# Substitutions in a nanobody against ribonuclease VapC

The target was the bacterial ribonuclease VapC.

Target sequence: MTRVVVDTSAWSLALRRRRPQPSSPIVQKLAALLGDGPPIVLLGIIVQELLQGLRSPGQFKRVLQALAPFPLLEPTREDYIEAARLRNTCAANGIQAGTIDCLIATLCLRRDCLLLTADADFEAIARHTPLRLL

Starting nanobody sequence: QVQLQESGGGSVQAGGSLRLSCVASGSFLEYYSFDWYRQAPGKQRELVAGINWRGITKYGDFVKGRFTISRDNAKNTVYLQMDSLKPEDTAVYYCAATLRSSYRPAEEYWGHGTQVTVSS

Computed backbone of the complex, before any changes:
Amino acid sequence: MTRVVVDTSAWSLALRRRRPQPSSPIVQKLAALLGDGPPIVLLGIIVQELLQGLRSPGQFKRVLQALAPFPLLEPTREDYIEAARLRNTCAANGIQAGTIDCLIATLCLRRDCLLLTADADFEAIARHTPLRLL
Amino acid sequence: QVQLQESGGGSVQAGGSLRLSCVASGSFLEYYSFDWYRQAPGKQRELVAGINWRGITKYGDFVKGRFTISRDNAKNTVYLQMDSLKPEDTAVYYCAATLRSSYRPAEEYWGHGTQVTVSS
Repeated sequence: MTRVVVDTSAWSLALRRRRPQPSSPIVQKLAALLGDGPPIVLLGIIVQELLQGLRSPGQFKRVLQALAPFPLLEPTREDYIEAARLRNTCAANGIQAGTIDCLIATLCLRRDCLLLTADADFEAIARHTPLRLL
Repeated sequence: QVQLQESGGGSVQAGGSLRLSCVASGSFLEYYSFDWYRQAPGKQRELVAGINWRGITKYGDFVKGRFTISRDNAKNTVYLQMDSLKPEDTAVYYCAATLRSSYRPAEEYWGHGTQVTVSS
């Protein structure tokens, strides 16, 4: 069963406290996953990114609870090495993809996951790799 | 842009073996699938073997276990080991590389081919 990684940008759109954008394609896709779609998995770095920006203890607790049902996918040593190779290749080809983006993309590629993201940087990676964006 | 150069072709007696090599140059090569095709005079080009970026292989029905495809990403090289060769295997063998992306049409690159001749 194909799993879906939802990155920080997509989670952030869906977890807005006020004036959510239900017409957003990302928010609609995430809602479909939560209903009847393929299983969602988390990466540790995504959990950290979502939580570290929250100043309210109530909001921190709310987001932590929202993420609790989803299993965590752990990188291996080889995943980090391949993420570095991807970033070096991107840089050599004028593709500006950060360290965390390349790690996320590499994990999705190596573990055969779809990626749901609002971050346009992943489209550049997906044009040059079999990375599949939802 | 991907460039492909085949080598290792030649003449061999039936029952013999040859190893073809396809050296690729370009970027993002580890994410390409590679295929060997062959074309005999007057015939349509047909798939011999393929290996995708994850290392999963496929073979044409006529191969029947006689050929083995492999790849070495450190050398950007794809190999076709051809054993138990038959006169029917005489053809020009072409290496092809394909990148399949959800965000643009598949890109396909071809080498110039290497001749394999199998005599009775």

All structures and binding outcomes here were computed, and none was checked by experiment.

## Design 1: E30R and S101N

E30R in CDR1 and S101N in CDR3 together improved predicted binding. Glu30 had made no stable contact, whereas Arg30 formed a salt bridge with the target's Glu82, despite lying near its like-charged Arg85. Asn101 kept serine's hydrogen bond to the target backbone at Ala126 and also bonded to that of Arg127. Either substitution could have supplied the gain, and both were carried forward into the parent sequence.

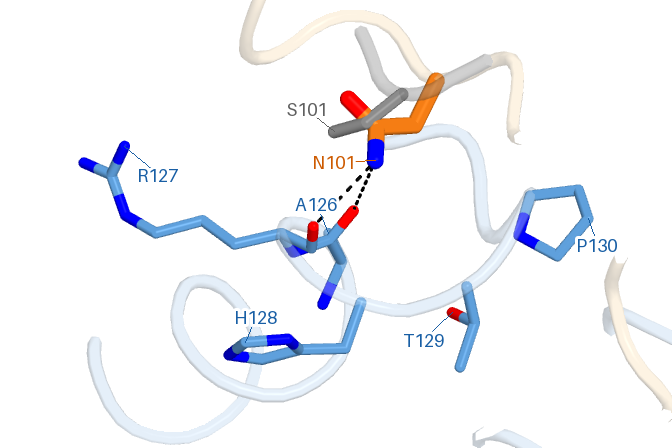
S101N is shown beside target residues Ala126 to Pro130, with the old side chain gray, the new one orange and the target's residues blue. In every panel, a dashed line is a polar contact in that particular model; a bond that most other predictions lack is treated as absent in the text.

## Design 2: F28H and R54L

Combining F28H in CDR1 with R54L in CDR2 greatly reduced predicted binding. Phe28 had nestled against the target's Thr89, Cys90, Asn93, Ile95, His128 and Thr129, and the smaller, more polar histidine lost Cys90, Ile95 and Thr129. Leu54 could reproduce neither arginine's salt bridge to target Asp112 nor its hydrogen bond to the Leu109 backbone. Both losses were plausible causes, and the parent sequence was kept.

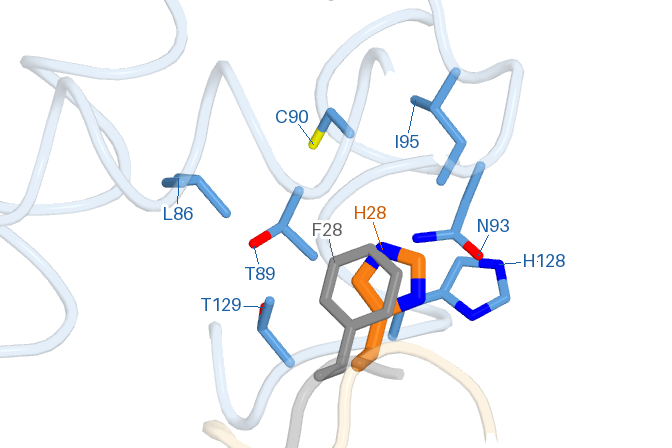
F28H is shown among target residues including Thr89, Cys90, Asn93, Ile95 and His128.

## Design 3: Y31V, L99H and N101W

Y31V in CDR1, with L99H and N101W in CDR3, was predicted to weaken binding severely. In the parent sequence, Tyr31 and Leu99 had covered a largely nonpolar target surface around Leu86, Leu109 and Pro130, while Asn101 bonded to the target backbone. The variant could not be placed reliably on the target, so its contacts were unknown. It was discarded.

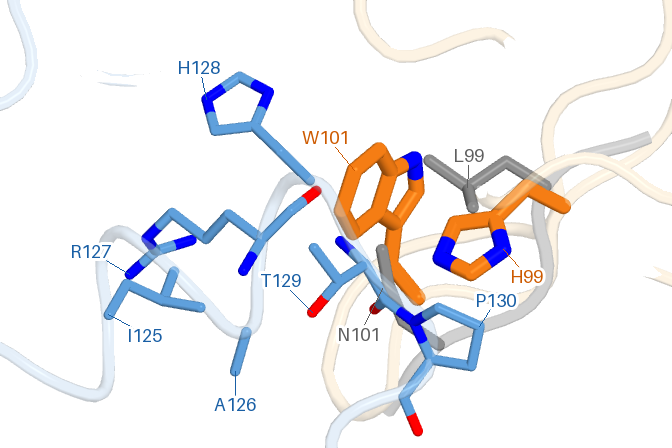
N101W and L99H are shown near target residues Ile125 to Pro130, with the variant laid onto the parent sequence's pose.

## Design 4: F28Y and Y103F

Predicted binding was reduced by F28Y in CDR1 and Y103F in CDR3, and neither was retained. Phe103 touched the same target residues as tyrosine had, but Tyr28 lost the target's Ile95 and Thr129. This suggested that the site around binder position 28 accommodated an added hydroxyl poorly, although the substitutions were not tested separately.

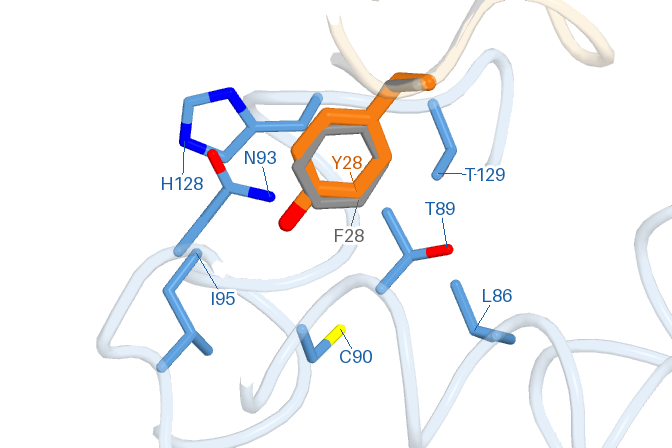
F28Y is shown with target residues including Cys90, Ile95, His128 and Thr129.

## Design 5: L99K and Y103R

The CDR3 substitutions L99K and Y103R sharply reduced predicted binding. Leu99 had rested against the target's His128, Thr129 and Pro130, and lysine gave up Thr129 and Pro130 while hydrogen bonding to His128 and the Arg127 backbone. Arg103 gained a salt bridge with target Glu123, but the binder's Asn101 and Arg104 lost their bonds to the target backbone. The new polar contacts apparently did not repay these losses, and the parent sequence stood.

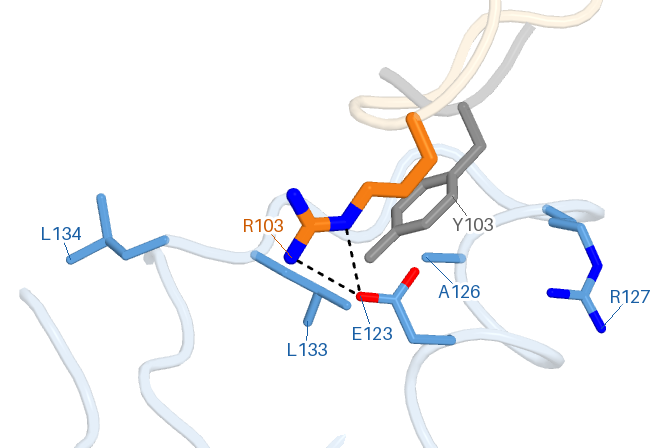
Y103R is shown with target residues Glu123, Ala126, Arg127, Leu133 and Leu134.

## Design 6: S27E, R54S and L99R

With S27E, R54S and L99R, one in each CDR, predicted binding was much weaker. Glu27 preserved the hydrogen bond to target Asn93, but the short Ser54 lost arginine's hold on Leu109 and Asp112. Arg99 bonded to the backbone of target His128 while losing Thr129 and Pro130, as lysine had lost them. Binder positions 54 and 99 were the likelier causes, and nothing was carried forward.

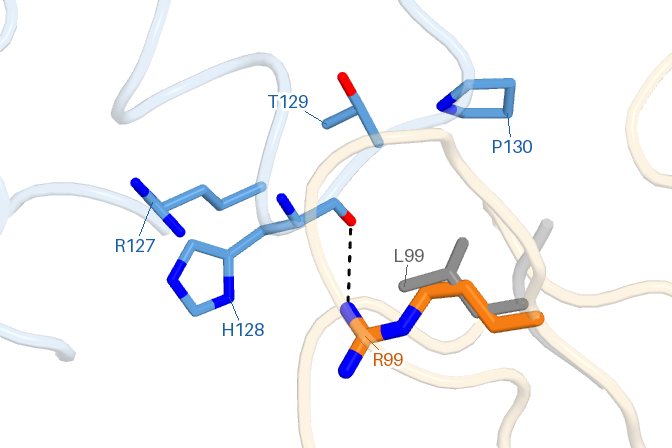
L99R is shown beside target residues Arg127 to Pro130.

## Design 7: S27D, L99R and R104N

S27D in CDR1, with L99R and R104N in CDR3, also brought a large drop in predicted binding. Asp27 still touched target Asn93 but no longer hydrogen bonded to it, and Arg99 again engaged only target His128. Asn104 lost the longer arginine's bond to the backbone of target Arg127. Because every substitution removed something, none could be singled out, and the design was set aside.

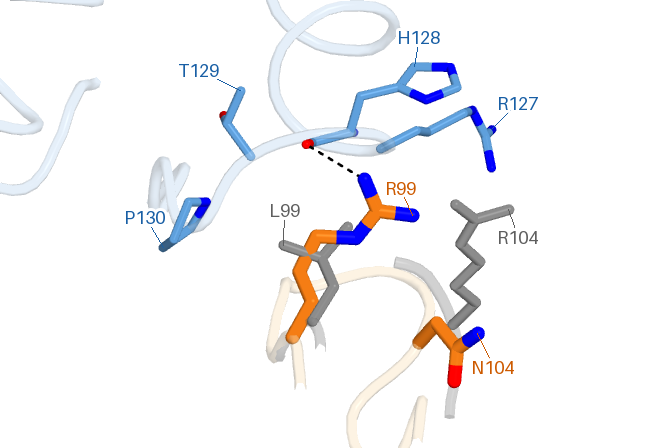
L99R and R104N are shown with target residues Arg127 to Pro130.

## Design 8: N101Y and S102F

The adjacent CDR3 substitutions N101Y and S102F greatly reduced predicted binding and were not kept. Tyr101 retained the hydrogen bond to the target backbone at Arg127 but not at Ala126. Ser102 had only grazed target Leu131, whereas Phe102 leaned on Arg132. The binder's Tyr103 meanwhile lost the target's Glu123, Arg127 and Leu133, suggesting that the bulky rings had displaced the loop.

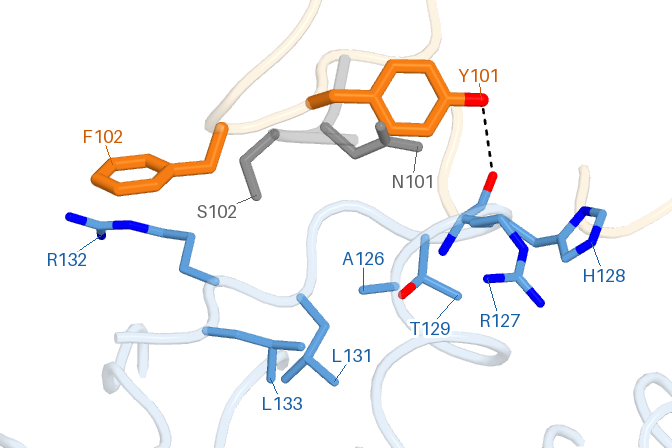
N101Y and S102F are shown with target residues including Ala126, Arg127, Leu131 and Arg132.

## Design 9: S27N and Y31R

In CDR1, S27N and Y31R were predicted to weaken binding greatly. Ser27 had bonded to target Asn93, and Tyr31 had lain against the target's Leu86, Leu109, Thr129 and Pro130. No dependable binding arrangement emerged, just as when Tyr31 was replaced in design 3. That hinted at a need for its ring, though other substitutions were present both times. The parent sequence remained.

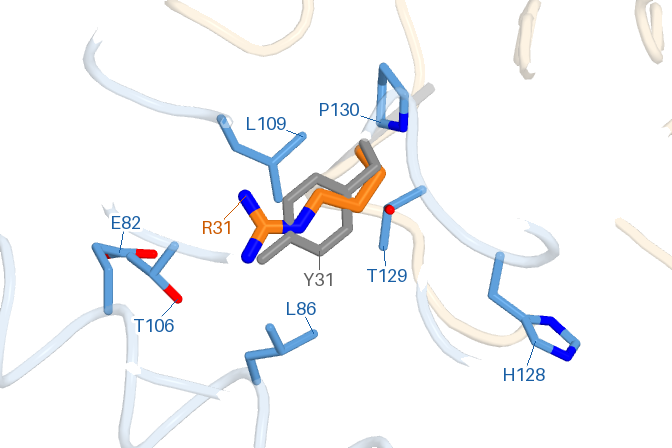
Y31R is shown with target residues including Leu86, Leu109, Thr129 and Pro130.

## Design 10: S27R and Y103G

Pairing S27R in CDR1 with Y103G in CDR3 reduced predicted binding. Arg27 maintained the hydrogen bond to target Asn93, while glycine gave up tyrosine's contacts with the target's Glu123, Ala126, Arg127 and Leu133. Elsewhere in the binder, Ser102 gained contacts and Tyr31, Asn101 and Arg104 lost some. These scattered shifts left the cause uncertain, and the pair was dropped.

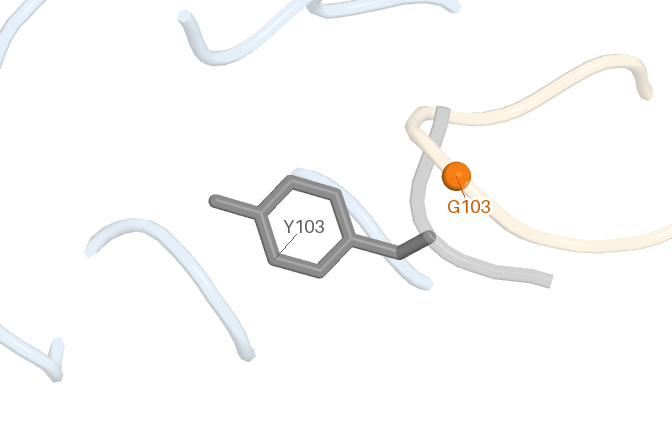
Y103G is shown with the old binder laid onto the new pose and no target residue close enough to draw.

## Design 11: L99E

On its own, L99E in CDR3 greatly reduced predicted binding. Glutamate merely brushed the target's Arg127 and His128, where leucine had fitted against His128, Thr129 and Pro130. The binder's Asn101 also lost its bond to target Ala126. A charged group is costly to remove from water and probably suited this surface poorly, in keeping with the lysine and arginine designs. Leu99 stayed.

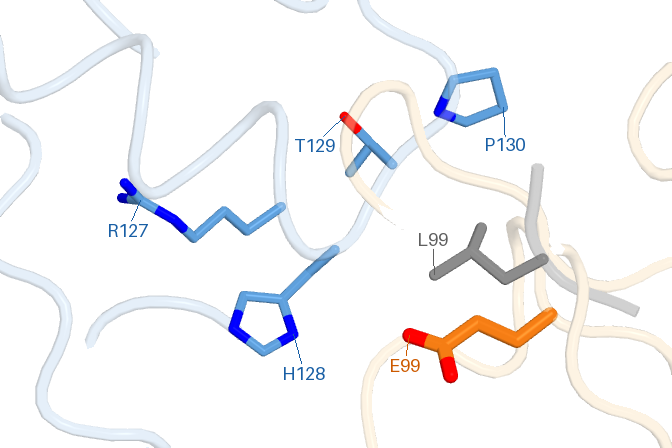
L99E is shown next to target residues Arg127 to Pro130.

## Design 12: N101S and Y103G

N101S and Y103G in CDR3 left predicted binding essentially unchanged, and the parent sequence was retained. Ser101 touched target Arg127 without asparagine's backbone hydrogen bonds, Gly103 made no lasting contact, and the binder's Arg54 lost its salt bridge to target Asp112. The contacts did not explain this tolerance. It did caution against crediting Asn101 alone for design 1 or blaming Gly103 alone for design 10.

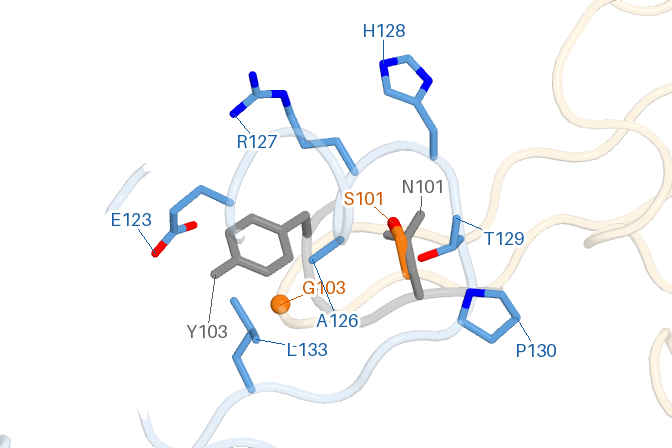
N101S and Y103G are shown with target residues including Glu123, Ala126, Arg127 and Leu133.

## Design 13: W53M

The single CDR2 substitution W53M was predicted to strengthen binding. Methionine met the target's Leu109 and Pro130, as tryptophan had, and the binder's neighboring Arg54 gained contact with target Arg110. A slimmer, flexible hydrophobic side chain may have covered the same patch while leaving its neighbor room to settle. Met53 entered the parent sequence.

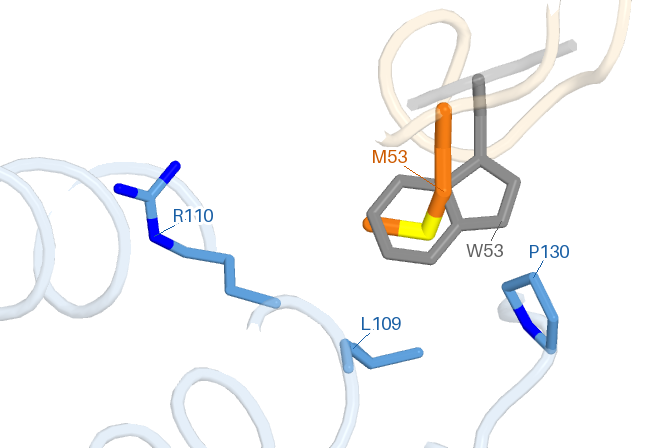
W53M is shown with target residues Leu109, Arg110 and Pro130.

## Design 14: R30T, L99F and R100S

Predicted binding fell with R30T in CDR1 and L99F and R100S in CDR3. Thr30 lost the salt bridge to target Glu82. Phe99 preserved leucine's contacts, and Ser100, like the arginine before it, hardly reached the target. The missing salt bridge was a plausible cause, but the binder's Arg54, Asn101 and Tyr103 also shed contacts. None of the substitutions was adopted.

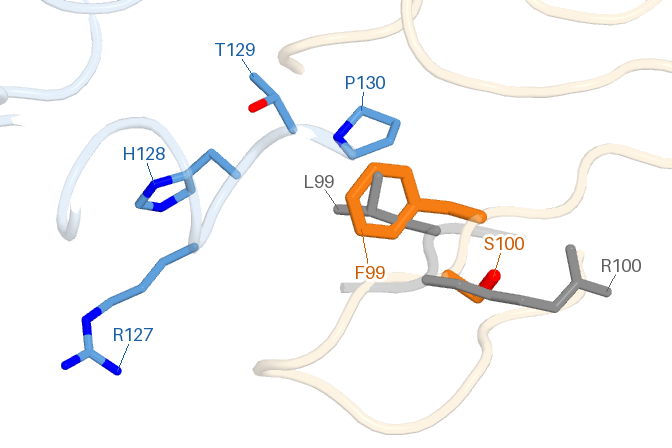
L99F and R100S are shown beside target residues Arg127 to Pro130.

## Design 15: I56D, T98G and A106S

I56D in CDR2, with T98G and A106S in CDR3, improved predicted binding, and all were carried forward. None of these positions touched the target consistently before or after, and the binder's Tyr31 and Leu99 actually lost contact with target Pro130. The contacts therefore did not account for the gain, although an indirect effect on loop shape was possible.

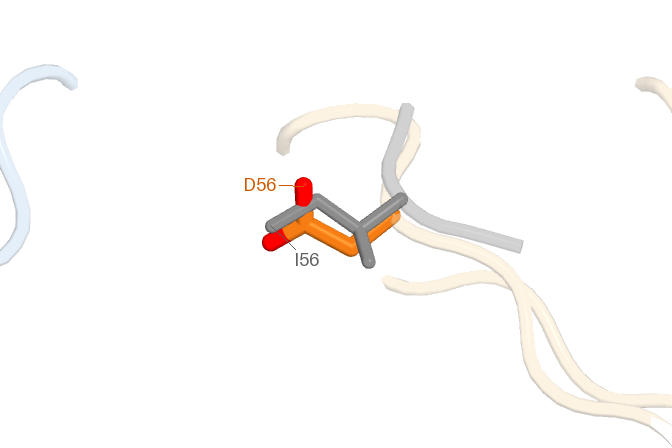
I56D is shown with no target residue near enough to draw.

## The resulting nanobody

Design 15 was the best overall, with predicted binding greatly improved over the start. It carried E30R, W53M, I56D, T98G, S101N and A106S.

Final sequence: QVQLQESGGGSVQAGGSLRLSCVASGSFLRYYSFDWYRQAPGKQRELVAGINMRGDTKYGDFVKGRFTISRDNAKNTVYLQMDSLKPEDTAVYYCAAGLRNSYRPSEEYWGHGTQVTVSS

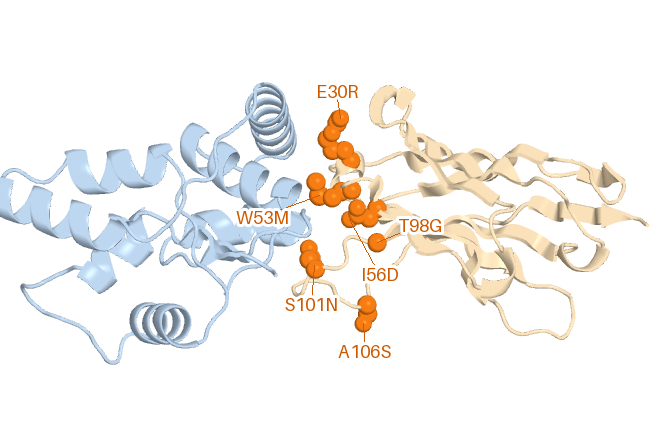
The whole final complex is shown with the target pale blue, the binder pale orange and the side chains that differ from the start as orange spheres.

## What the predictions favored against VapC

The predictions favored a hydrophobic center on the binder. Phe28 sat among the target's Thr89, Cys90, Asn93, Ile95 and His128, Tyr31 covered its Leu86 and Leu109, and Leu99 lay against its His128 and Thr129. At binder position 53, methionine was preferred to tryptophan against target Leu109 and Pro130.

Around that center, the favored designs had matching polar groups. The binder's Arg30 and Arg54 paired with target Glu82 and Asp112, its Ser27 bonded to target Asn93, and its Asn101 bonded to the target backbone around Ala126. Positions 101 and 103 appeared less essential, since serine and glycine were tolerated there together.

The clearest thing to avoid was a charge at binder position 99, even when it brought new hydrogen bonds. On evidence from combined substitutions only, the predictions also disfavored replacing Phe28 or Tyr31, removing Arg30 or Arg54, and placing a large aromatic side chain at position 101.